# Mutating a nanobody against a YCII-related protein

The starting design is a nanobody modelled against a YCII-related domain-containing protein from Propionibacteriaceae. Its CDR1, CDR2 and framework lie along a target helix, while CDR3 touches that helix and pairs with a neighboring strand.

Target sequence: MGTEARGGTGHQGGAVQGERGTVRDAHAGQPSGPILGAMPTYAVHYLYSDDTDKRMQVRPDHRDYLAKQDGLLAGGAYPPSEEPPAGLLIFRGESREAVAAILAEDPYQTNGLVKEVRIVEWRPVLGSAIDHLN

Starting nanobody: QVQLVESGGGLVQAGGSLRLSCAASGYTDSFRVMGWFRQAPGKEREGVAAMLILEDITLYADSVKGRFTISRDKGKNTVYLQMDSLKPEDTATYYCAAITITSSGTISIHWGQGTQVTVSS

The two are predicted to dock like this:
Amino acid sequence: MGTEARGGTGHQGGAVQGERGTVRDAHAGQPSGPILGAMPTYAVHYLYSDDTDKRMQVRPDHRDYLAKQDGLLAGGAYPPSEEPPAGLLIFRGESREAVAAILAEDPYQTNGLVKEVRIVEWRPVLGSAIDHLN
Amino acid sequence: QVQLVESGGGLVQAGGSLRLSCAASGYTDSFRVMGWFRQAPGKEREGVAAMLILEDITLYADSVKGRFTISRDKGKNTVYLQMDSLKPEDTATYYCAAITITSSGTISIHWGQGTQVTVSS
């Protein structure tokens, strides 16, 4: 399976504003220039374990953890269906590996509640949410 | 089959130093992140330090910056955690972790069994 090409100009001054980079990372913090310092965006697909009761017990810790992450743009669970329970996060990060390292600390992962995590670079280019429209 | 084996834990006085080692064996050329987590009794497991293998970038928890240093022996698939200026709050079981990422983006986390570090006051 090939990955999405990284071409294009989707990189903008990143959401790396707040305490950006200088506190958690050794890499250079970044300015808000038009194209310099833009960070890639990733779609993160969680496939959850069948242990729904434990997942609900851990959910507050999971939500608290994610709320602290400057890179989290959006997150949600898929509604119940015939498919196994799953969720989607939209994350900014320096690389897929950096996002993976952050998500390894997720209480859902450290409590064994995630069967699979898939992280794919995603270039948002269309839609009303492009300007952080909520 | 991937195995991660930690060593180097023990009892040390506050202000002292320890060096943890994690030796990886099995099919290891797909590792993309290696690092250390810790878990104190009654607390959640937390990340301590990580190395992004391809980028050769290190990451640290704020609580250990300036005191802990992660490094890697590229020839032996071994990662180290040098822990200096140890404090009683560093007392925990320390786990080595390795993350593989497939070309399709699926991640897997491999854990060691842990090594105890106890820092006495």

Every structure and binding effect here is a model's prediction, not an experimental finding. Residues are numbered sequentially along each chain, without an antibody scheme. Each step mutates the binder and is compared with the working design, the best so far.

## Step 1: leucine 52 to isoleucine, isoleucine 99 to alanine, serine 104 to threonine

The binder's Leu52 rests against the target's Glu97 and Ala98, and its Ile99 against target Ala100. Its Ser104 grazes target Arg96, Arg118 and Val120. What do these mutations do together?

Prediction: The variant is far less likely to bind and is dropped. The model cannot place it reliably. Disturbed helix packing is a plausible cause, but no mutation is isolated.

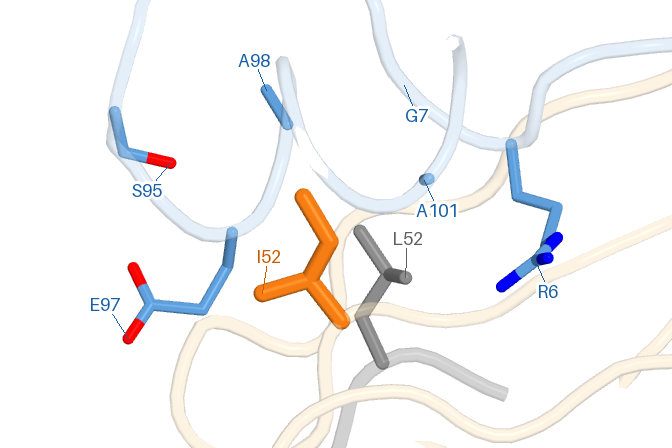
Leucine 52 to isoleucine near target Ser95, Glu97, Ala98 and Ala101, with the old side chain gray, the new orange and target residues blue. Dashes in these pictures mark polar contacts in a single prediction; the discussion ignores those that don't recur across predictions.

## Step 2: threonine 58 to serine

This CDR2 threonine only brushes the target's Ala26. Does its methyl group matter?

Prediction: Binding is about as likely, so the working design stays. Serine makes no lasting contact, and in the shifted pose binder Arg45 leaves target Thr110. The position seems peripheral.

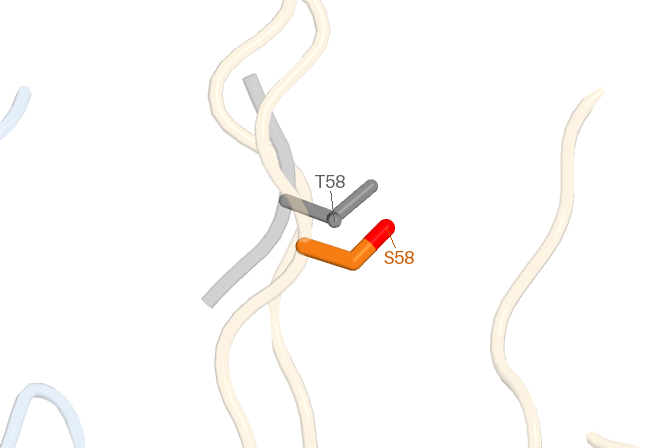
Threonine 58 to serine, with no target residue near enough to draw.

## Step 3: isoleucine 57 to lysine

This CDR2 isoleucine has no consistent partner on the target. What does a positive charge do here?

Prediction: By the model, binding becomes more likely, and lysine is kept. The pose adjusts, and the new side chain forms a salt bridge with target Glu94. Pairing opposite charges probably explains the gain.

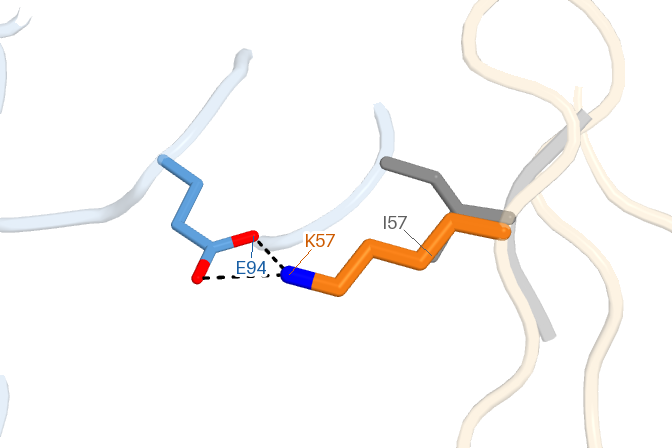
Isoleucine 57 to lysine, beside target Glu94.

## Step 4: arginine 32 to asparagine, threonine 58 to serine, threonine 106 to tyrosine

In the binder, CDR1's Arg32 leans on target Glu97, CDR3's Thr106 meets target Glu116, and Thr58 now has no regular contact. How does this combination fare?

Prediction: It is more likely to bind and becomes the working design. The new Asn32 hydrogen-bonds to target Glu97, and the tyrosine spans target Glu116 and Arg118, although binder Ile107 loses target Ala100. Either new contact could help; serine still lacks a partner.

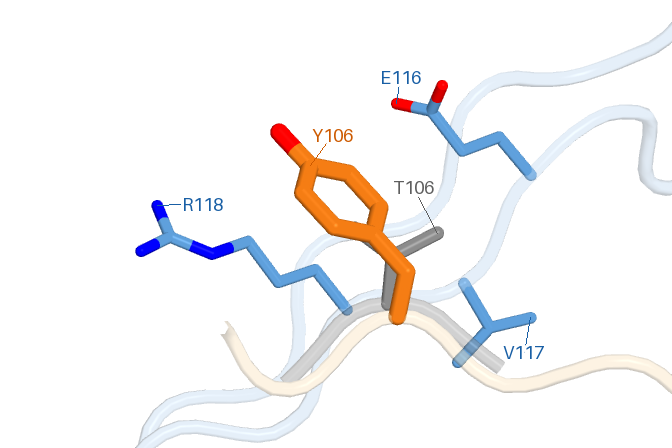
Threonine 106 to tyrosine, with target Glu116, Val117 and Arg118.

## Step 5: isoleucine 99 to aspartate

This CDR3 isoleucine sits against Ala100 on the target helix. Can a carboxylate take its place?

Prediction: The chance of binding falls steeply, with no dependable pose, so isoleucine stays. Burying a charge against alanine is probably costly. The failed alanine variant in step 1 also fits a need for nonpolar bulk.

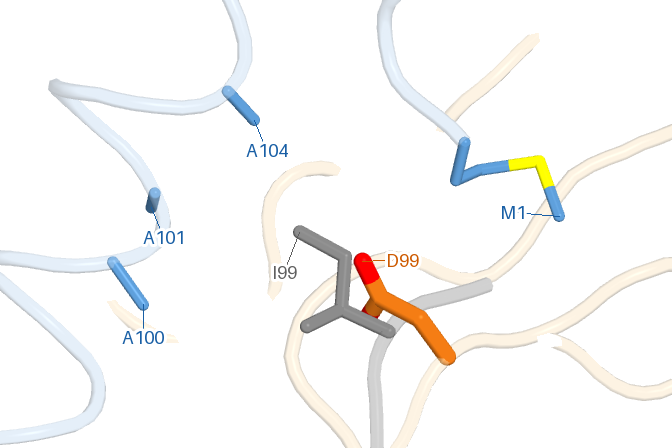
Isoleucine 99 to aspartate, near target Met1, Ala100, Ala101 and Ala104.

## Step 6: leucine 54 to phenylalanine, leucine 59 to methionine, serine 108 to lysine

The binder's Leu54 and Leu59, both in CDR2, now just skim target Glu97 and Ala101, respectively. Its Ser108 has no stable contact. What follows from changing them?

Prediction: The model rates binding more likely, and all three carry forward. Methionine settles against target Ala98 and Ile102, while binder Glu44 gains a hydrogen bond to target Asn111. Neither phenylalanine nor lysine holds a contact, so methionine's flexible, nonpolar reach is a plausible but unisolated cause.

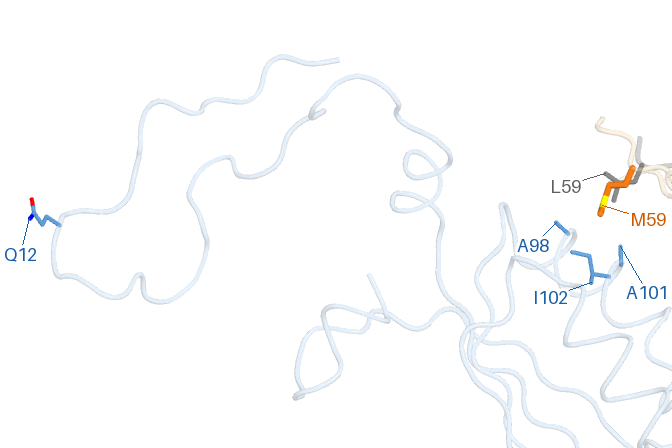
Leucine 59 to methionine, with target Gln12, Ala98, Ala101 and Ile102.

## Step 7: asparagine 32 to glycine, leucine 52 to isoleucine, isoleucine 109 to tryptophan

The binder's Asn32 hydrogen-bonds to target Glu97, its Leu52 covers target Glu97 and Ala98, and its Ile109 touches target Ala104. How does the helix take these replacements?

Prediction: Binding is much less likely, and the set is discarded. Glycine loses the hydrogen bond, isoleucine retains only target Ala98, and tryptophan still meets target Ala104. As the pose moves, binder Phe37 loses target Glu105 and binder Glu44 loses target Asn111. A looser hold on target Glu97 may contribute.

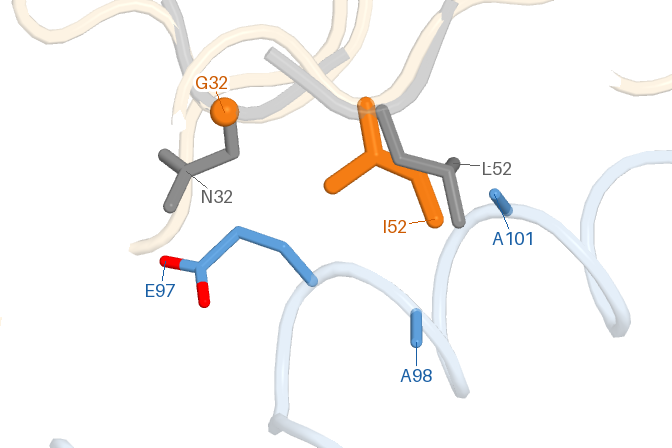
Leucine 52 to isoleucine and asparagine 32 to glycine, near target Glu97, Ala98 and Ala101, with the old binder laid onto the new pose.

## Step 8: leucine 52 to glutamate, glutamate 55 to methionine, tyrosine 106 to valine

The binder's Leu52 lies on target Glu97 and Ala98, its Glu55 hydrogen-bonds to target Ser95, and its Tyr106 covers target Glu116 and Arg118. What happens when the acid changes position?

Prediction: This variant is far less likely to bind and is set aside. The new glutamate hydrogen-bonds to target Ser95 but presses against target Glu97, suggesting charge repulsion. Methionine finds no partner, and valine keeps tyrosine's. In the altered pose, binder Ser104 loses a backbone hydrogen bond to target Arg118. Blame cannot be assigned to one mutation.

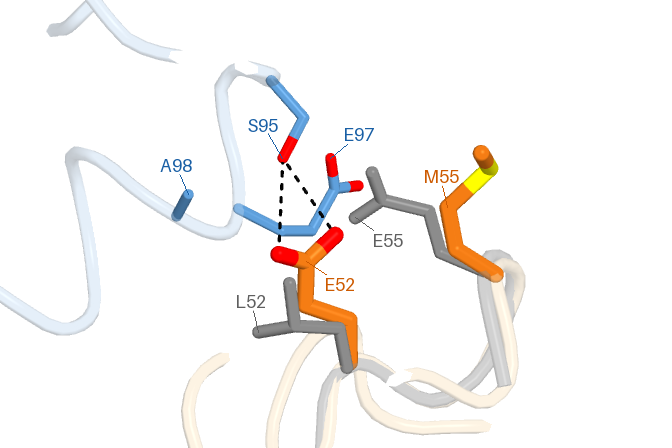
Leucine 52 to glutamate and glutamate 55 to methionine, near target Ser95, Glu97 and Ala98, with the old binder overlaid on the new pose.

## Step 9: leucine 52 to threonine

Leucine contacts the target's Glu97 and Ala98. Will a shorter, polar side chain serve?

Prediction: Threonine makes binding less likely, so leucine remains. It reaches only target Glu97, and binder Met59 slides from target Ile102 to Ala101. Leucine's length and shape seem to help seat CDR2.

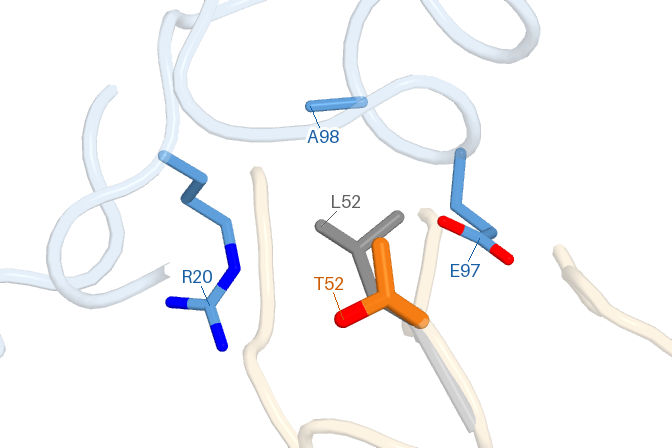
Leucine 52 to threonine, near target Arg20, Glu97 and Ala98, with the old binder overlaid on the new pose.

## Step 10: glycine 105 to proline

This CDR3 glycine forms a backbone hydrogen bond with the backbone of target Ile119. What does a rigid ring do?

Prediction: The likelihood of binding drops sharply, and glycine stays. Proline keeps that bond and touches target Arg118 and Val120, but the pose moves and binder Ser104 loses its bond to target Arg118. The pairing may need a backbone shape that glycine adopts more easily.

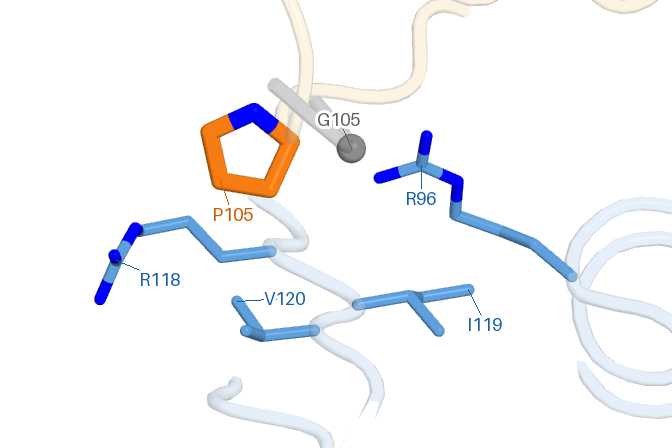
Glycine 105 to proline, with target Arg96, Arg118, Ile119 and Val120, and the old binder overlaid on the new pose.

## Step 11: isoleucine 107 to valine

This CDR3 isoleucine pairs backbone to backbone with target Val117 and nestles against target Val117 and Ile119. Does one carbon matter?

Prediction: Valine is more likely to bind, by the model, and joins the working design. The pose shifts, but the same contacts persist, so they do not explain the gain.

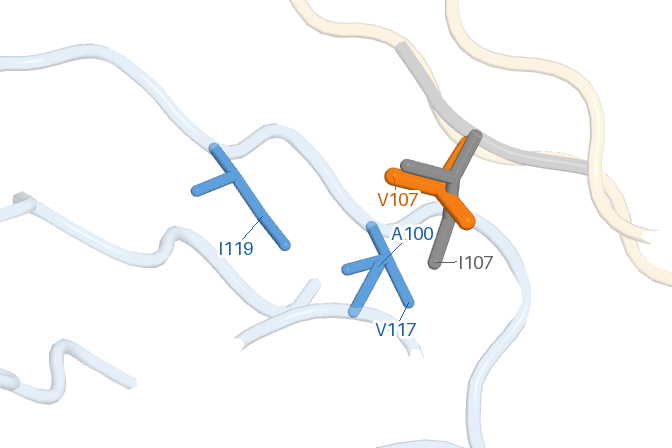
Isoleucine 107 to valine, with target Ala100, Val117 and Ile119, and the old binder overlaid on the new pose.

## Step 12: threonine 102 to glutamate, serine 103 to aspartate, serine 104 to tyrosine

The binder's Thr102 and Ser103 graze target Arg96, while its Ser104 makes a backbone hydrogen bond to target Arg118. How do two acids and a ring fare near these arginines?

Prediction: Binding becomes less likely, and none is kept. In the shifted pose neither acid finds a salt bridge, while tyrosine preserves the backbone bond. The contacts leave the loss largely unexplained.

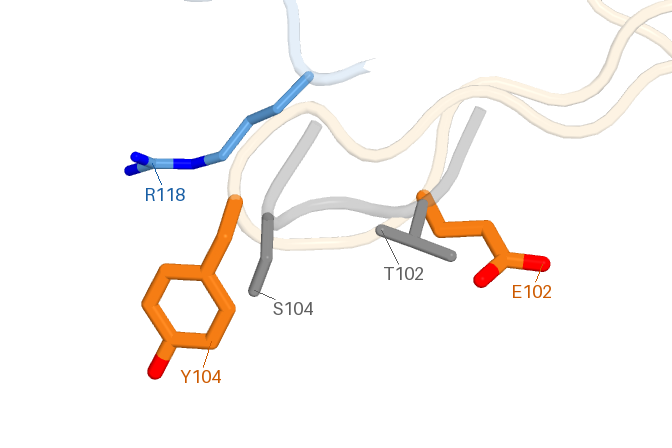
Serine 104 to tyrosine and threonine 102 to glutamate, with target Arg118.

## Step 13: valine 33 to alanine, isoleucine 101 to phenylalanine, threonine 102 to alanine

The binder's Val33 touches target Glu97, its Ile101 lies across target Arg96 and Glu97, and its Thr102 brushes target Arg96. What comes of redistributing this bulk?

Prediction: The model finds binding much less likely, so the working design stands. Both alanines lose contact, while phenylalanine adds target Ala100 and the pose changes. A gap left by valine or crowding by the ring could be responsible.

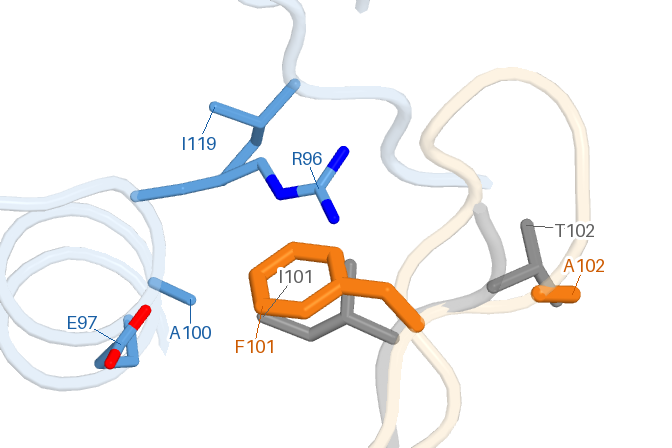
Isoleucine 101 to phenylalanine and threonine 102 to alanine, with target Arg96, Glu97, Ala100 and Ile119.

## Step 14: serine 103 to alanine

This CDR3 serine makes only glancing contact with target Arg96. Is its hydroxyl needed?

Prediction: The chance of binding hardly changes, and serine is retained. Despite a pose shift, alanine grazes the same arginine, suggesting the hydroxyl contributes little.

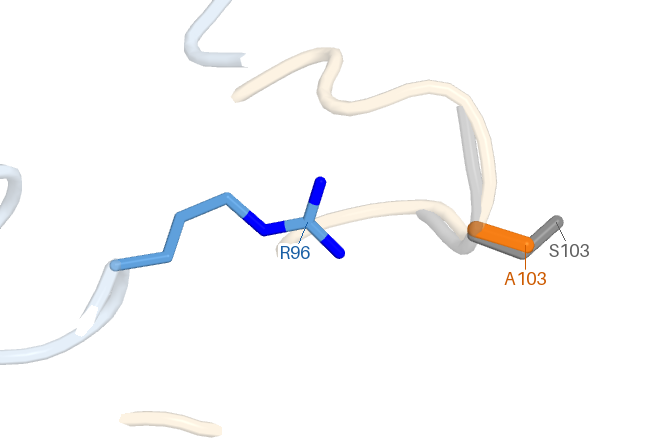
Serine 103 to alanine, beside target Arg96.

## Step 15: glutamate 55 to tryptophan

This CDR2 glutamate hydrogen-bonds to target Ser95 but sits near the like-charged target Glu97. What does a neutral aromatic side chain do?

Prediction: Binding is about equally likely, so glutamate stays. Tryptophan lies against both target residues and hydrogen-bonds to Glu97 instead of Ser95. The gains and losses may cancel.

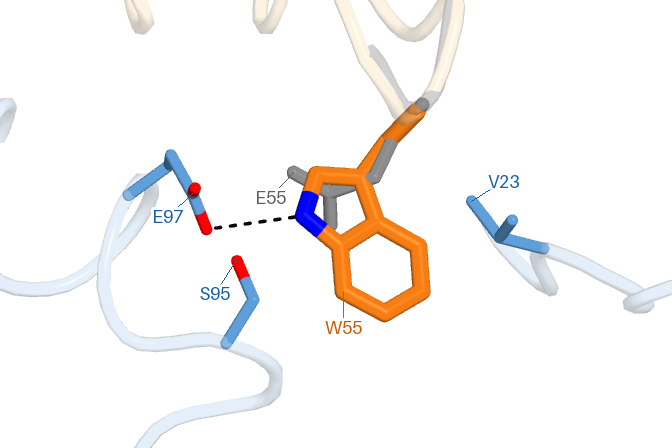
Glutamate 55 to tryptophan, near target Val23, Ser95 and Glu97, with the old binder overlaid on the new pose.

## Step 16: glycine 105 to tryptophan

Glycine meets target Ile119 through its backbone. How does a large side chain affect that pairing?

Prediction: Tryptophan is less likely to bind and is dropped. It keeps the bond and reaches target Arg96, Arg118 and Val120, but the pose shifts and binder Tyr106 loses target Glu116. As with proline, added contact seems to disturb the neighbors.

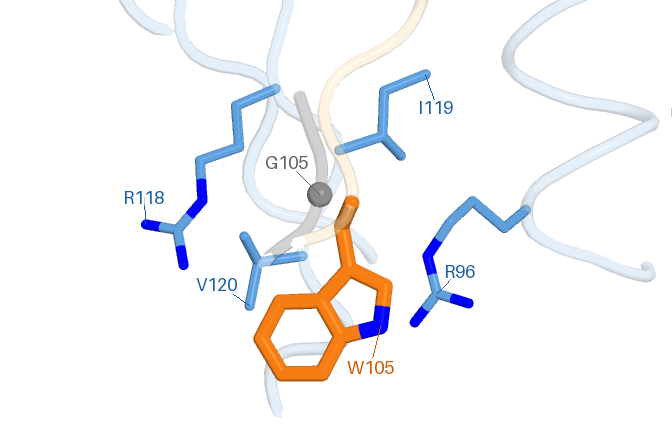
Glycine 105 to tryptophan, with target Arg96, Arg118, Ile119 and Val120.

## Step 17: leucine 52 to glycine

Leucine still rests on the target's Glu97 and Ala98. What happens with no side chain here?

Prediction: Binding is far less likely, and leucine is retained. Glycine holds neither contact and the pose moves. The loss exceeds threonine's, as expected if packing here supports CDR2.

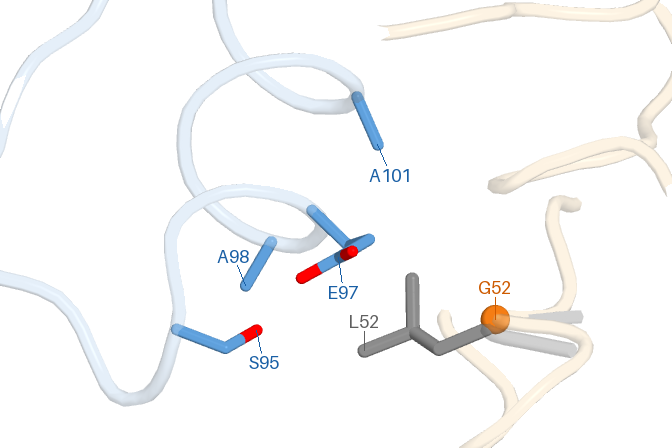
Leucine 52 to glycine, near target Ser95, Glu97, Ala98 and Ala101.

## What this target wants from a binder

The best design comes from step 11 and carries Asn32, Phe54, Lys57, Ser58, Met59, Tyr106, Val107 and Lys108. By the model, it is far more likely to bind than the start, with a confidently placed interface.

Final nanobody: QVQLVESGGGLVQAGGSLRLSCAASGYTDSFNVMGWFRQAPGKEREGVAAMLIFEDKSMYADSVKGRFTISRDKGKNTVYLQMDSLKPEDTATYYCAAITITSSGYVKIHWGQGTQVTVSS

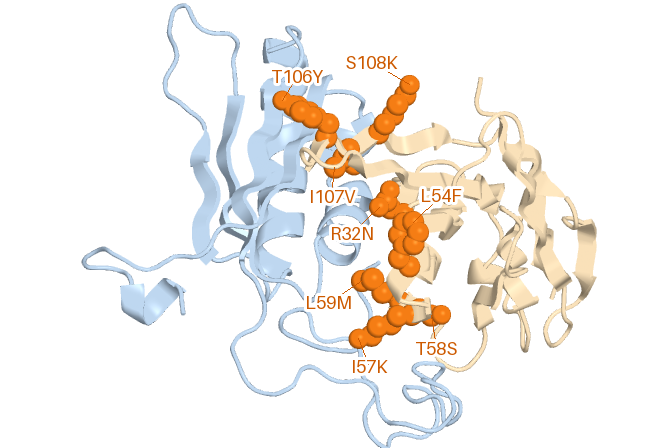
The final complex, with the target pale blue, the binder pale orange and side chains that differ from the start as orange spheres.

Along the target helix, the predictions favor nonpolar packing: binder Leu52 on target Glu97 and Ala98, and binder Ile99 on target Ala100. The binder's Val33, Phe37, Ile101 and Ile109 extend this surface. Beside the helix, they favor a positive charge at binder position 57, facing target Glu94. The binder's Asn32, Met59 and Tyr106 offer a hydrogen bond, flexible packing and an aromatic ring, respectively, though each is supported only in combination.

At the target strand, the predictions favor backbone pairing through binder Gly105 and a compact Val107, opposite target Ile119 and Val117. Binder positions 55, 58 and 103 appear to tolerate some change. The predictions argue against shrinking binder Leu52, placing acids at binder positions 52 or 99, and replacing binder Gly105 with a rigid or bulky residue, even when that adds contacts.